The starting design is a 115-residue nanobody modelled against an OmdA domain containing protein from Actinomycetes.

Target sequence: MDPIDGEPVLDLPSREQFDDWLEAQPAQSRAVWIRTAKKSSALESVTEDEMVDVGLCHGWISAVRRRCDDDTYLQRYTRRRPRSRWSRINIAKVEDLTARGLMRPGGRAEVDSAKADGRWDNPWT

Starting design: QLQLVESGGGLVQAGGSMRLSCAASRNIENYTKGWHRQAPGKQRELVAKINSRGTDYADSVKGRFTISRDNTKNTVYLQMNSLKVEDTAVYYCAAGDFRVFTVYWGQGTQVTVSS

The two are predicted to dock like this:
């Protein structure tokens, strides 16, 4: 699928392919669209929950969602902005991912930054 | 090209059971397999699907319907128990190939539940 405003559009079958793609990104890569199968579709792709987990592992977060077709939607992922806030849900997910040994350097850097400036201890509700 | 052929539909009394089968023309082990249905005047809706992550069901059929597959026979099944008049629809087998973002559909089989 053609890029959207210069941002790539990916067809990812699994969490491993999203993980690999994020691992390979240079610093100037800041956003991506993932064509994702709707829950009601007969298609299978990387799931919303899997994208959230992999994003957290690499310091990327979900952003806007767009309609694509009857079976799919486009989910945008972006790098966290400096001093972005953390939800209690995402903190709990990171603690689980850390315990499972899945966190990557990019995600660890974002967590370390939030701990150092107090955001980790002051999540939003 | 993948072909899907449903069988096992027909007329059944409310409270009864019926098993649908869907034969695929080739191996579909790596496809997302599912059953959808369309009642007169309604949009087609997901009934059940089975993929590498497990099974998922529409709320209206949970506890009554069971999807299963036999990969050696390239076949998908839908066991329907405790049937209700509102389950009356054309049931379609579907196989989703993520690699090309394509869904293959069968021609459908009529299920009619009489009171």
């Amino acid at each position: 699928m053609d890029p959207i405003d210069g941002e790539p559009v990916l067809d990812l079958p699994s969490r491993e392919q999203f993980d690999d793609w994020l691992e390979a990104q240079p610093a100037q890569s800041r956003a991506v669209w993932i064509r994702t199968a709707k829950k009601s579709s007969a298609l299978e792709s990387v799931t919303e929950d899997e994208m959230v987990d992999v994003g957290l592992c690499h310091g990327w977060i979900s952003a806007v969602r767009r309609r694509c077709d009857d079976d799919t939607y486009l989910q945008r992922y972006t790098r966290r902005r400096p001093r972005s806030r953390w939800s209690r849900i995402n903190i709990a997910k990171v603690e689980d991912l850390t315990a499972r040994g899945l966190m990557r350097p990019g995600g660890r850097a974002e967590v370390d930054s939030a701990k150092a400036d107090g955001r980790w201890d002051n999540p939003w509700t | 090209q993948l072909q899907l052929v449903e069988s096992g539909g027909g007329l059944v009394q409310a409270g009864g059971s019926m098993r649908l089968s869907c034969a695929a023309s080739r191996n579909i082990e790596n496809y997302t397999k599912g059953w959808h249905r369309q009642a007169p005047g309604k949009q087609r809706e997901l009934v059940a699907k089975i993929n590498s992550r497990g099974t998922d069901y529409a709320d209206s059929v949970k506890g009554r319907f069971t999807i299963s597959r036999d990969n050696t026979k390239n076949t998908v099944y839908l066991q329907m128990n405790s049937l209700k008049v509102e389950d009356t629809a054309v049931y379609y087998c579907a196989a989703g190939d993520f690699r090309v973002f394509t869904v293959y559909w069968g021609q459908g089989t009529q299920v009619t539940v009489s009171s």

Numbering runs sequentially along each chain, not by an antibody scheme. The binder sits mainly on the target loop from Lys38 to Thr47. Its CDR1 and CDR2 gather around target Glu44, its framework meets target Ser40 and Ala42, and its CDR3 covers target Leu43 and reaches Asp11 to Pro13. All structures and binding outcomes here are computational estimates, and none has been measured.

Round 1. Is the K49D variant predicted to bind more or less avidly than the start?

Result: Less avidly. Binder Lys49 hydrogen-bonds to the backbone of target Lys39 and Ser41, whereas the Asp49 variant cannot be placed reliably. Aspartate is shorter and cannot donate to backbone carbonyls, which may explain the loss.

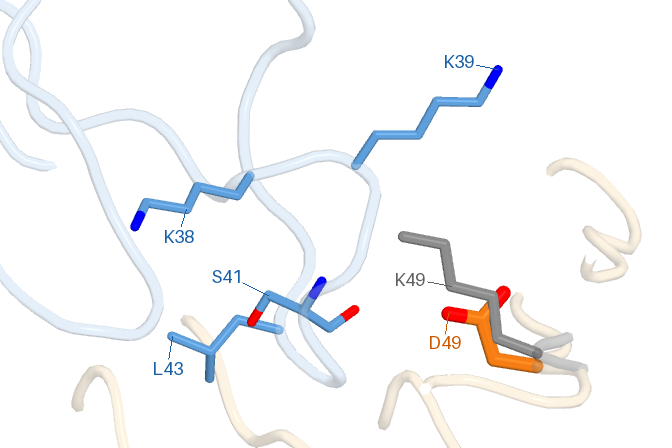
K49D is overlaid on the earlier pose near target Lys39 and Ser41, with the old side chain gray, the new one orange and target residues blue. Dashes in these pictures mark polar contacts in a single prediction; a bond that most other predictions lack is treated as absent in the text.

Round 2. After N51Y+V103L, does predicted binding go down?

Result: No, it stays about level, and the start is retained. Binder Tyr51 still rests against target Glu44, and binder Leu103 against target Ala42 and Leu43. Binder Ser52 gains a backbone hydrogen bond to target Glu44, perhaps offsetting the one binder Lys49 loses to target Lys39.

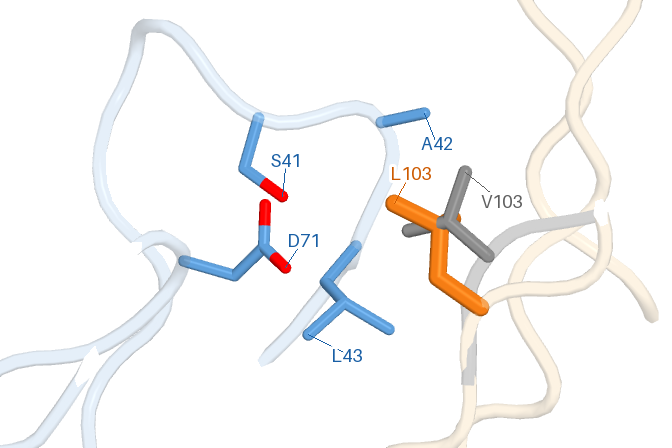
V103L is shown beside target Ala42, Leu43 and Asp71.

Round 3. Does N51T gain or lose predicted affinity?

Result: It gains affinity and becomes the best design so far. Like asparagine, binder Thr51 lies against target Glu44, but two hydrogen bonds appear nearby: binder Lys49 to the target Leu43 backbone, and a backbone bond from binder Ser52 to target Glu44. The branched threonine may help position its neighbours.

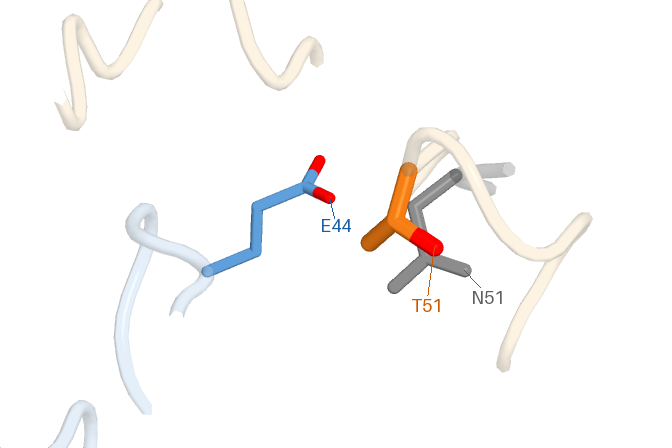
N51T is shown beside target Glu44.

Round 4. Is G96W+T102W expected to make this a weaker binder?

Result: Yes, far weaker. Binder Gly96 and Thr102 only graze target Leu43, with the glycine also near target Ala42. With two tryptophans, no dependable binding arrangement emerges. Crowding is plausible, though neither edit can be blamed alone.

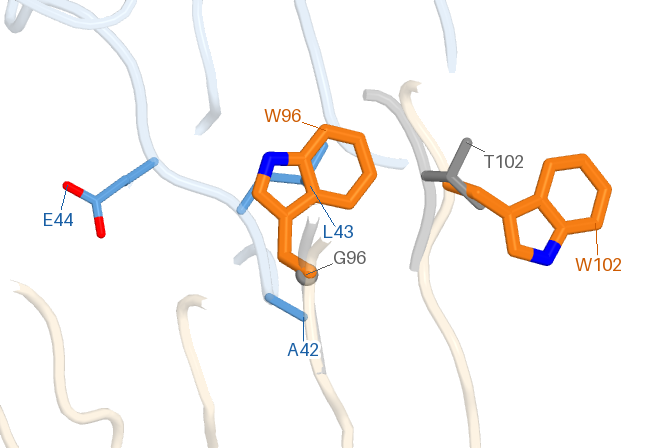
G96W+T102W is overlaid on the earlier pose near target Ala42, Leu43 and Glu44.

Round 5. Is R53S predicted to bind more or less avidly than the best design so far?

Result: Less avidly. Binder Arg53 forms salt bridges with target Glu44 and Glu50, hydrogen-bonds to the target backbone at Pro13 and Ser45, and leans on target Thr47. Serine keeps no lasting contact, probably because it lacks both reach and charge.

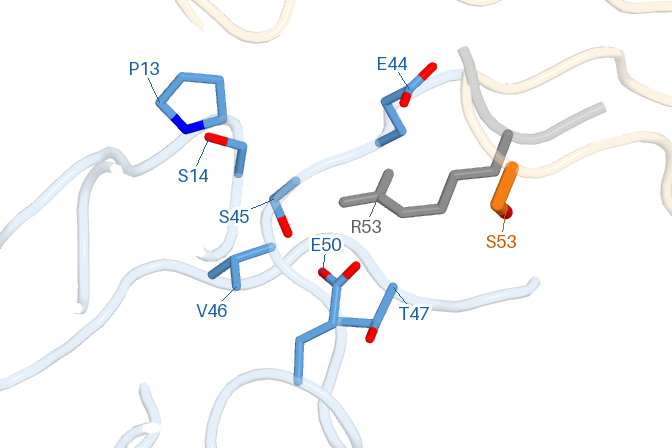
R53S is shown with target Glu44, Ser45, Thr47 and Glu50.

Round 6. Does modelled binding drop after F98W?

Result: No, it stays about level, and the edit is not kept. Binder Phe98 touches target Pro13 and Glu44, while tryptophan touches only the proline. The larger ring appears to add nothing useful.

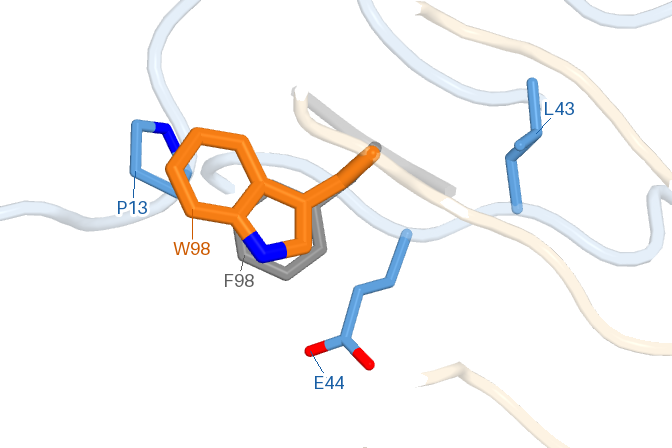
F98W is shown near target Pro13, Leu43 and Glu44.

Round 7. Is T32Y+R53Q expected to gain or lose affinity?

Result: It loses a great deal. Before the edits, binder Thr32 contacts target Leu43 and hydrogen-bonds to target Glu44, while binder Arg53 pairs with target Glu44 and Glu50. Afterwards, the binder's placement is uncertain. Tyrosine's bulk, glutamine's lack of charge or both could be responsible.

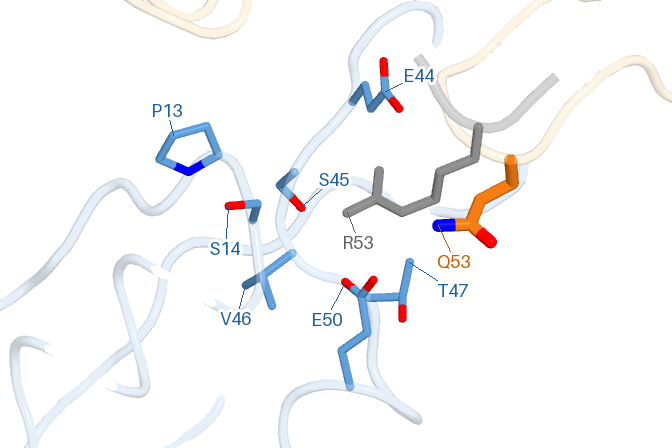
R53Q is shown with target Glu44, Thr47 and Glu50.

Round 8. Does F98Y make the binder weaker in the prediction?

Result: No, binding is essentially unchanged, and binder Phe98 stays. Tyrosine meets the same target residues, Pro13 and Glu44, and its hydroxyl finds no evident partner.

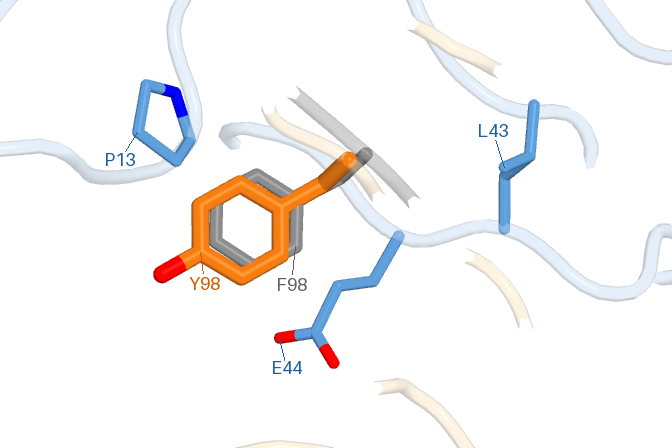
F98Y is shown near target Pro13, Leu43 and Glu44.

Round 9. Is the T51R variant computed to bind more or less avidly?

Result: Far less avidly. Binder Thr51 sits against target Glu44, yet arginine yields no convincing complex despite its complementary charge. Since tyrosine is tolerated in round 2, size alone seems an unlikely cause; a charged group may be hard to accommodate here.

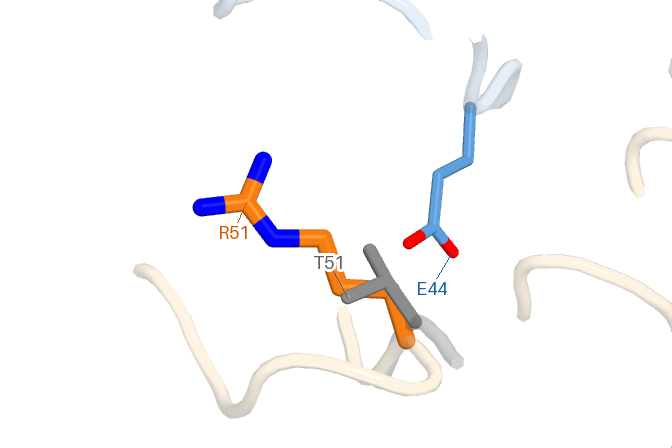
T51R is shown beside target Glu44.

Round 10. After T51D+F101G, does predicted binding go down?

Result: Yes, sharply, and the binder has no reliable placement. Glycine removes the ring that binder Phe101 lays against target Asp11, Arg35, Leu43, Ser45 and Thr72. Binder Asp51 would also put a negative charge beside target Glu44. Either could account for the fall.

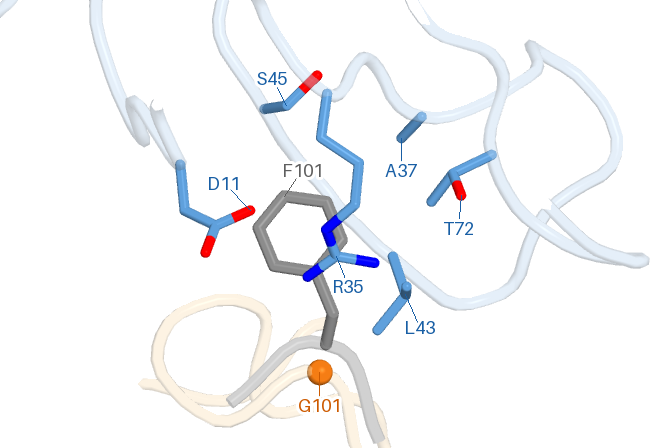
F101G is shown among target Asp11, Arg35, Leu43, Ser45 and Thr72.

Round 11. Does T32S+V100Y gain or lose computed affinity?

Result: It gains affinity, and both edits join N51T in the best design so far. Binder Ser32 trades threonine's contacts with target Leu43 and Glu44 for a hydrogen bond to the target Ala42 backbone. Binder position 100 has no persistent contact before or after. Binder His36 gains a bond to the target Ser40 backbone, binder Val103 swaps target Ala42 for Asp71, and binder Lys49 loses its bond to target Leu43. The smaller serine may let the interface resettle, but the two edits' effects cannot be separated.

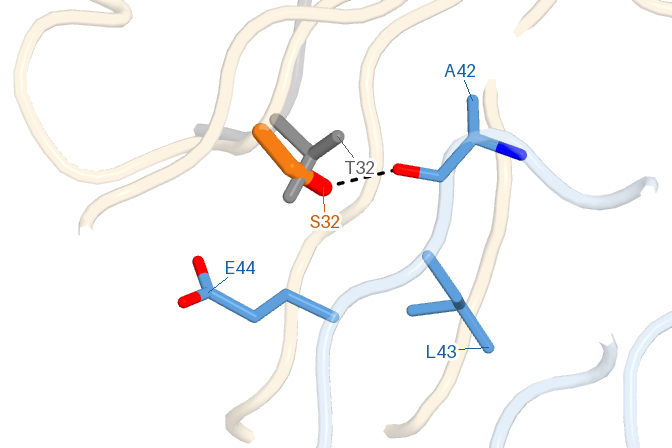
T32S is shown beside target Ala42, Leu43 and Glu44.

Round 12. Is G96V predicted to make this a weaker binder?

Result: Yes, much weaker. Binder Gly96 just brushes target Ala42 and Leu43, and valine leaves no trustworthy fit. This position probably needs glycine's small size or backbone freedom.

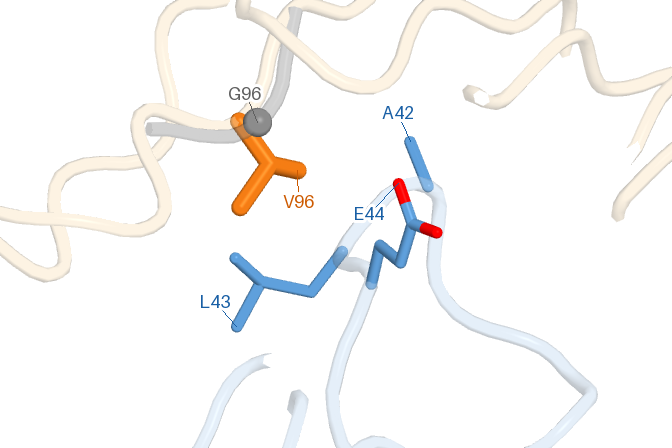
G96V is overlaid on the earlier pose near target Ala42, Leu43 and Glu44.

Round 13. Is the F98P variant expected to bind more or less avidly?

Result: More avidly, so the edit is carried forward. Binder Pro98 only skims target Pro13, where phenylalanine packs against it. Binder Ser32 gains a hydrogen bond to the target Glu44 backbone, while binder Phe101 loses target Thr72. Direct contact does not explain the gain; proline may stiffen CDR3 in a suitable shape.

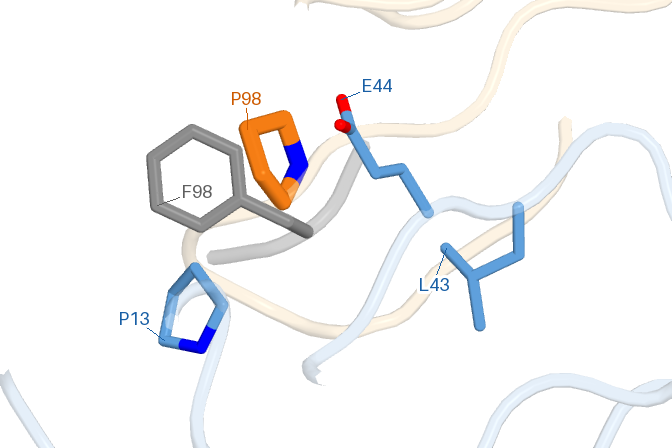
F98P is shown near target Pro13, Leu43 and Glu44.

Round 14. Does predicted binding fall after R53F?

Result: Yes, steeply. Binder Phe53 still lies against target Glu44 and Glu50, but arginine's salt bridges and its bond to target Ser45 vanish. Binder Ser32 also loses its bond to target Glu44. A nonpolar ring seems a poor partner for this acidic patch.

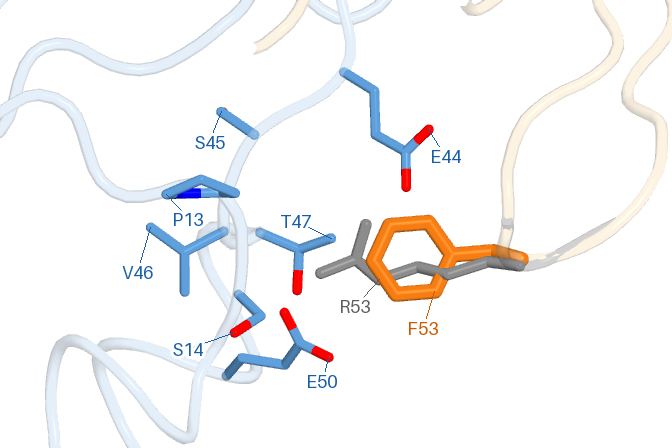
R53F is shown with target Glu44, Ser45 and Glu50.

Round 15. Does K49I+D97E gain or lose modelled affinity?

Result: It loses heavily. Binder Ile49 contacts target Ala42 but cannot make lysine's hydrogen bond to the target Ser41 backbone. Binder Glu97, like aspartate, hardly reaches target Leu43. Binder Val103 regains target Ala42, but binder Ser32 and Leu46 lose target Glu44 and Ser40, respectively. Losing lysine is a plausible cause, given round 1, although D97E may contribute.

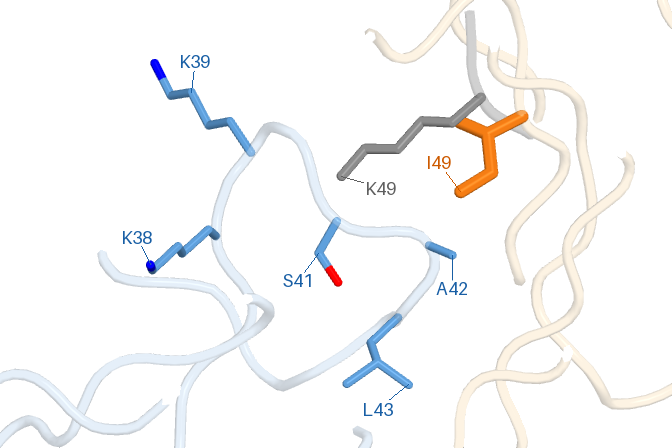
K49I is shown near target Lys39, Ser41 and Ala42.

Round 16. Is R53P+V103L expected to make the binder weaker?

Result: Yes, far weaker. Binder Pro53 holds none of arginine's contacts, and binder Ser32 loses its bond to target Glu44. Binder Leu103 keeps target Leu43 and exchanges target Asp71 for Ala42, while binder Leu46 adds target Ser41 and Ala42. The lost salt bridges are the likelier cause, since V103L is tolerated in round 2.

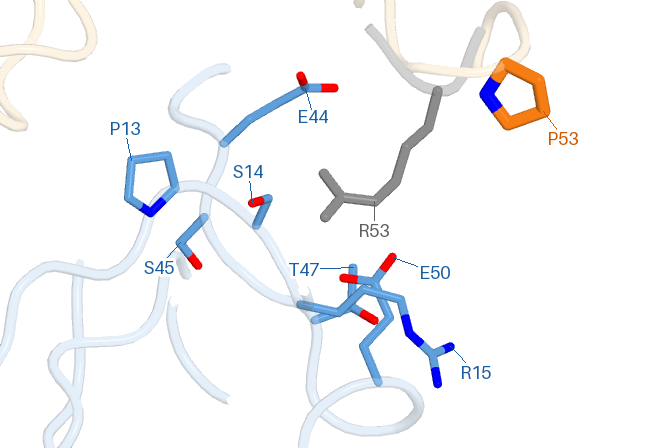
R53P is shown with target Glu44, Ser45, Thr47 and Glu50.

Which design comes out best overall?

It is T32S+N51T+F98P+V100Y, predicted to bind far better than the start, with moderate confidence in its modelled interface.

Final design: QLQLVESGGGLVQAGGSMRLSCAASRNIENYSKGWHRQAPGKQRELVAKITSRGTDYADSVKGRFTISRDNTKNTVYLQMNSLKVEDTAVYYCAAGDPRYFTVYWGQGTQVTVSS

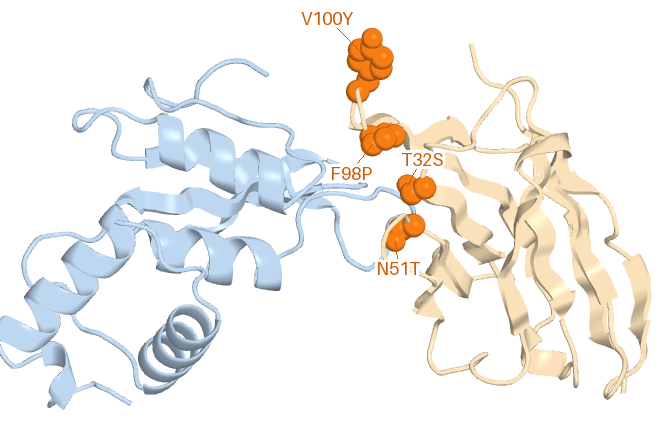
The final complex shows the target in pale blue and the binder in pale orange, with the side chains of T32S+N51T+F98P+V100Y as orange spheres.

What does this target want from a binder?

The predictions favor polar contacts along the target loop, flanked by hydrophobic packing. Binder Arg53 supplies a long, positive side chain for target Glu44 and Glu50, and binder Ser52 also hydrogen-bonds to target Glu44. Binder Ser32, His36 and Lys49 bond to the loop's backbone, while the binder's aromatic Phe101 and aliphatic Val103 cover target Leu43.

Elsewhere on the binder, the predictions favor compact, neutral threonine at 51, glycine at 96 and proline over an aromatic ring at 98. They disfavor replacing Arg53 or Lys49, putting a charge at 51 and adding a side chain at 96. Bulk at 32 or 102 and removal of the ring at 101 also look unfavorable, though that evidence comes only from paired edits.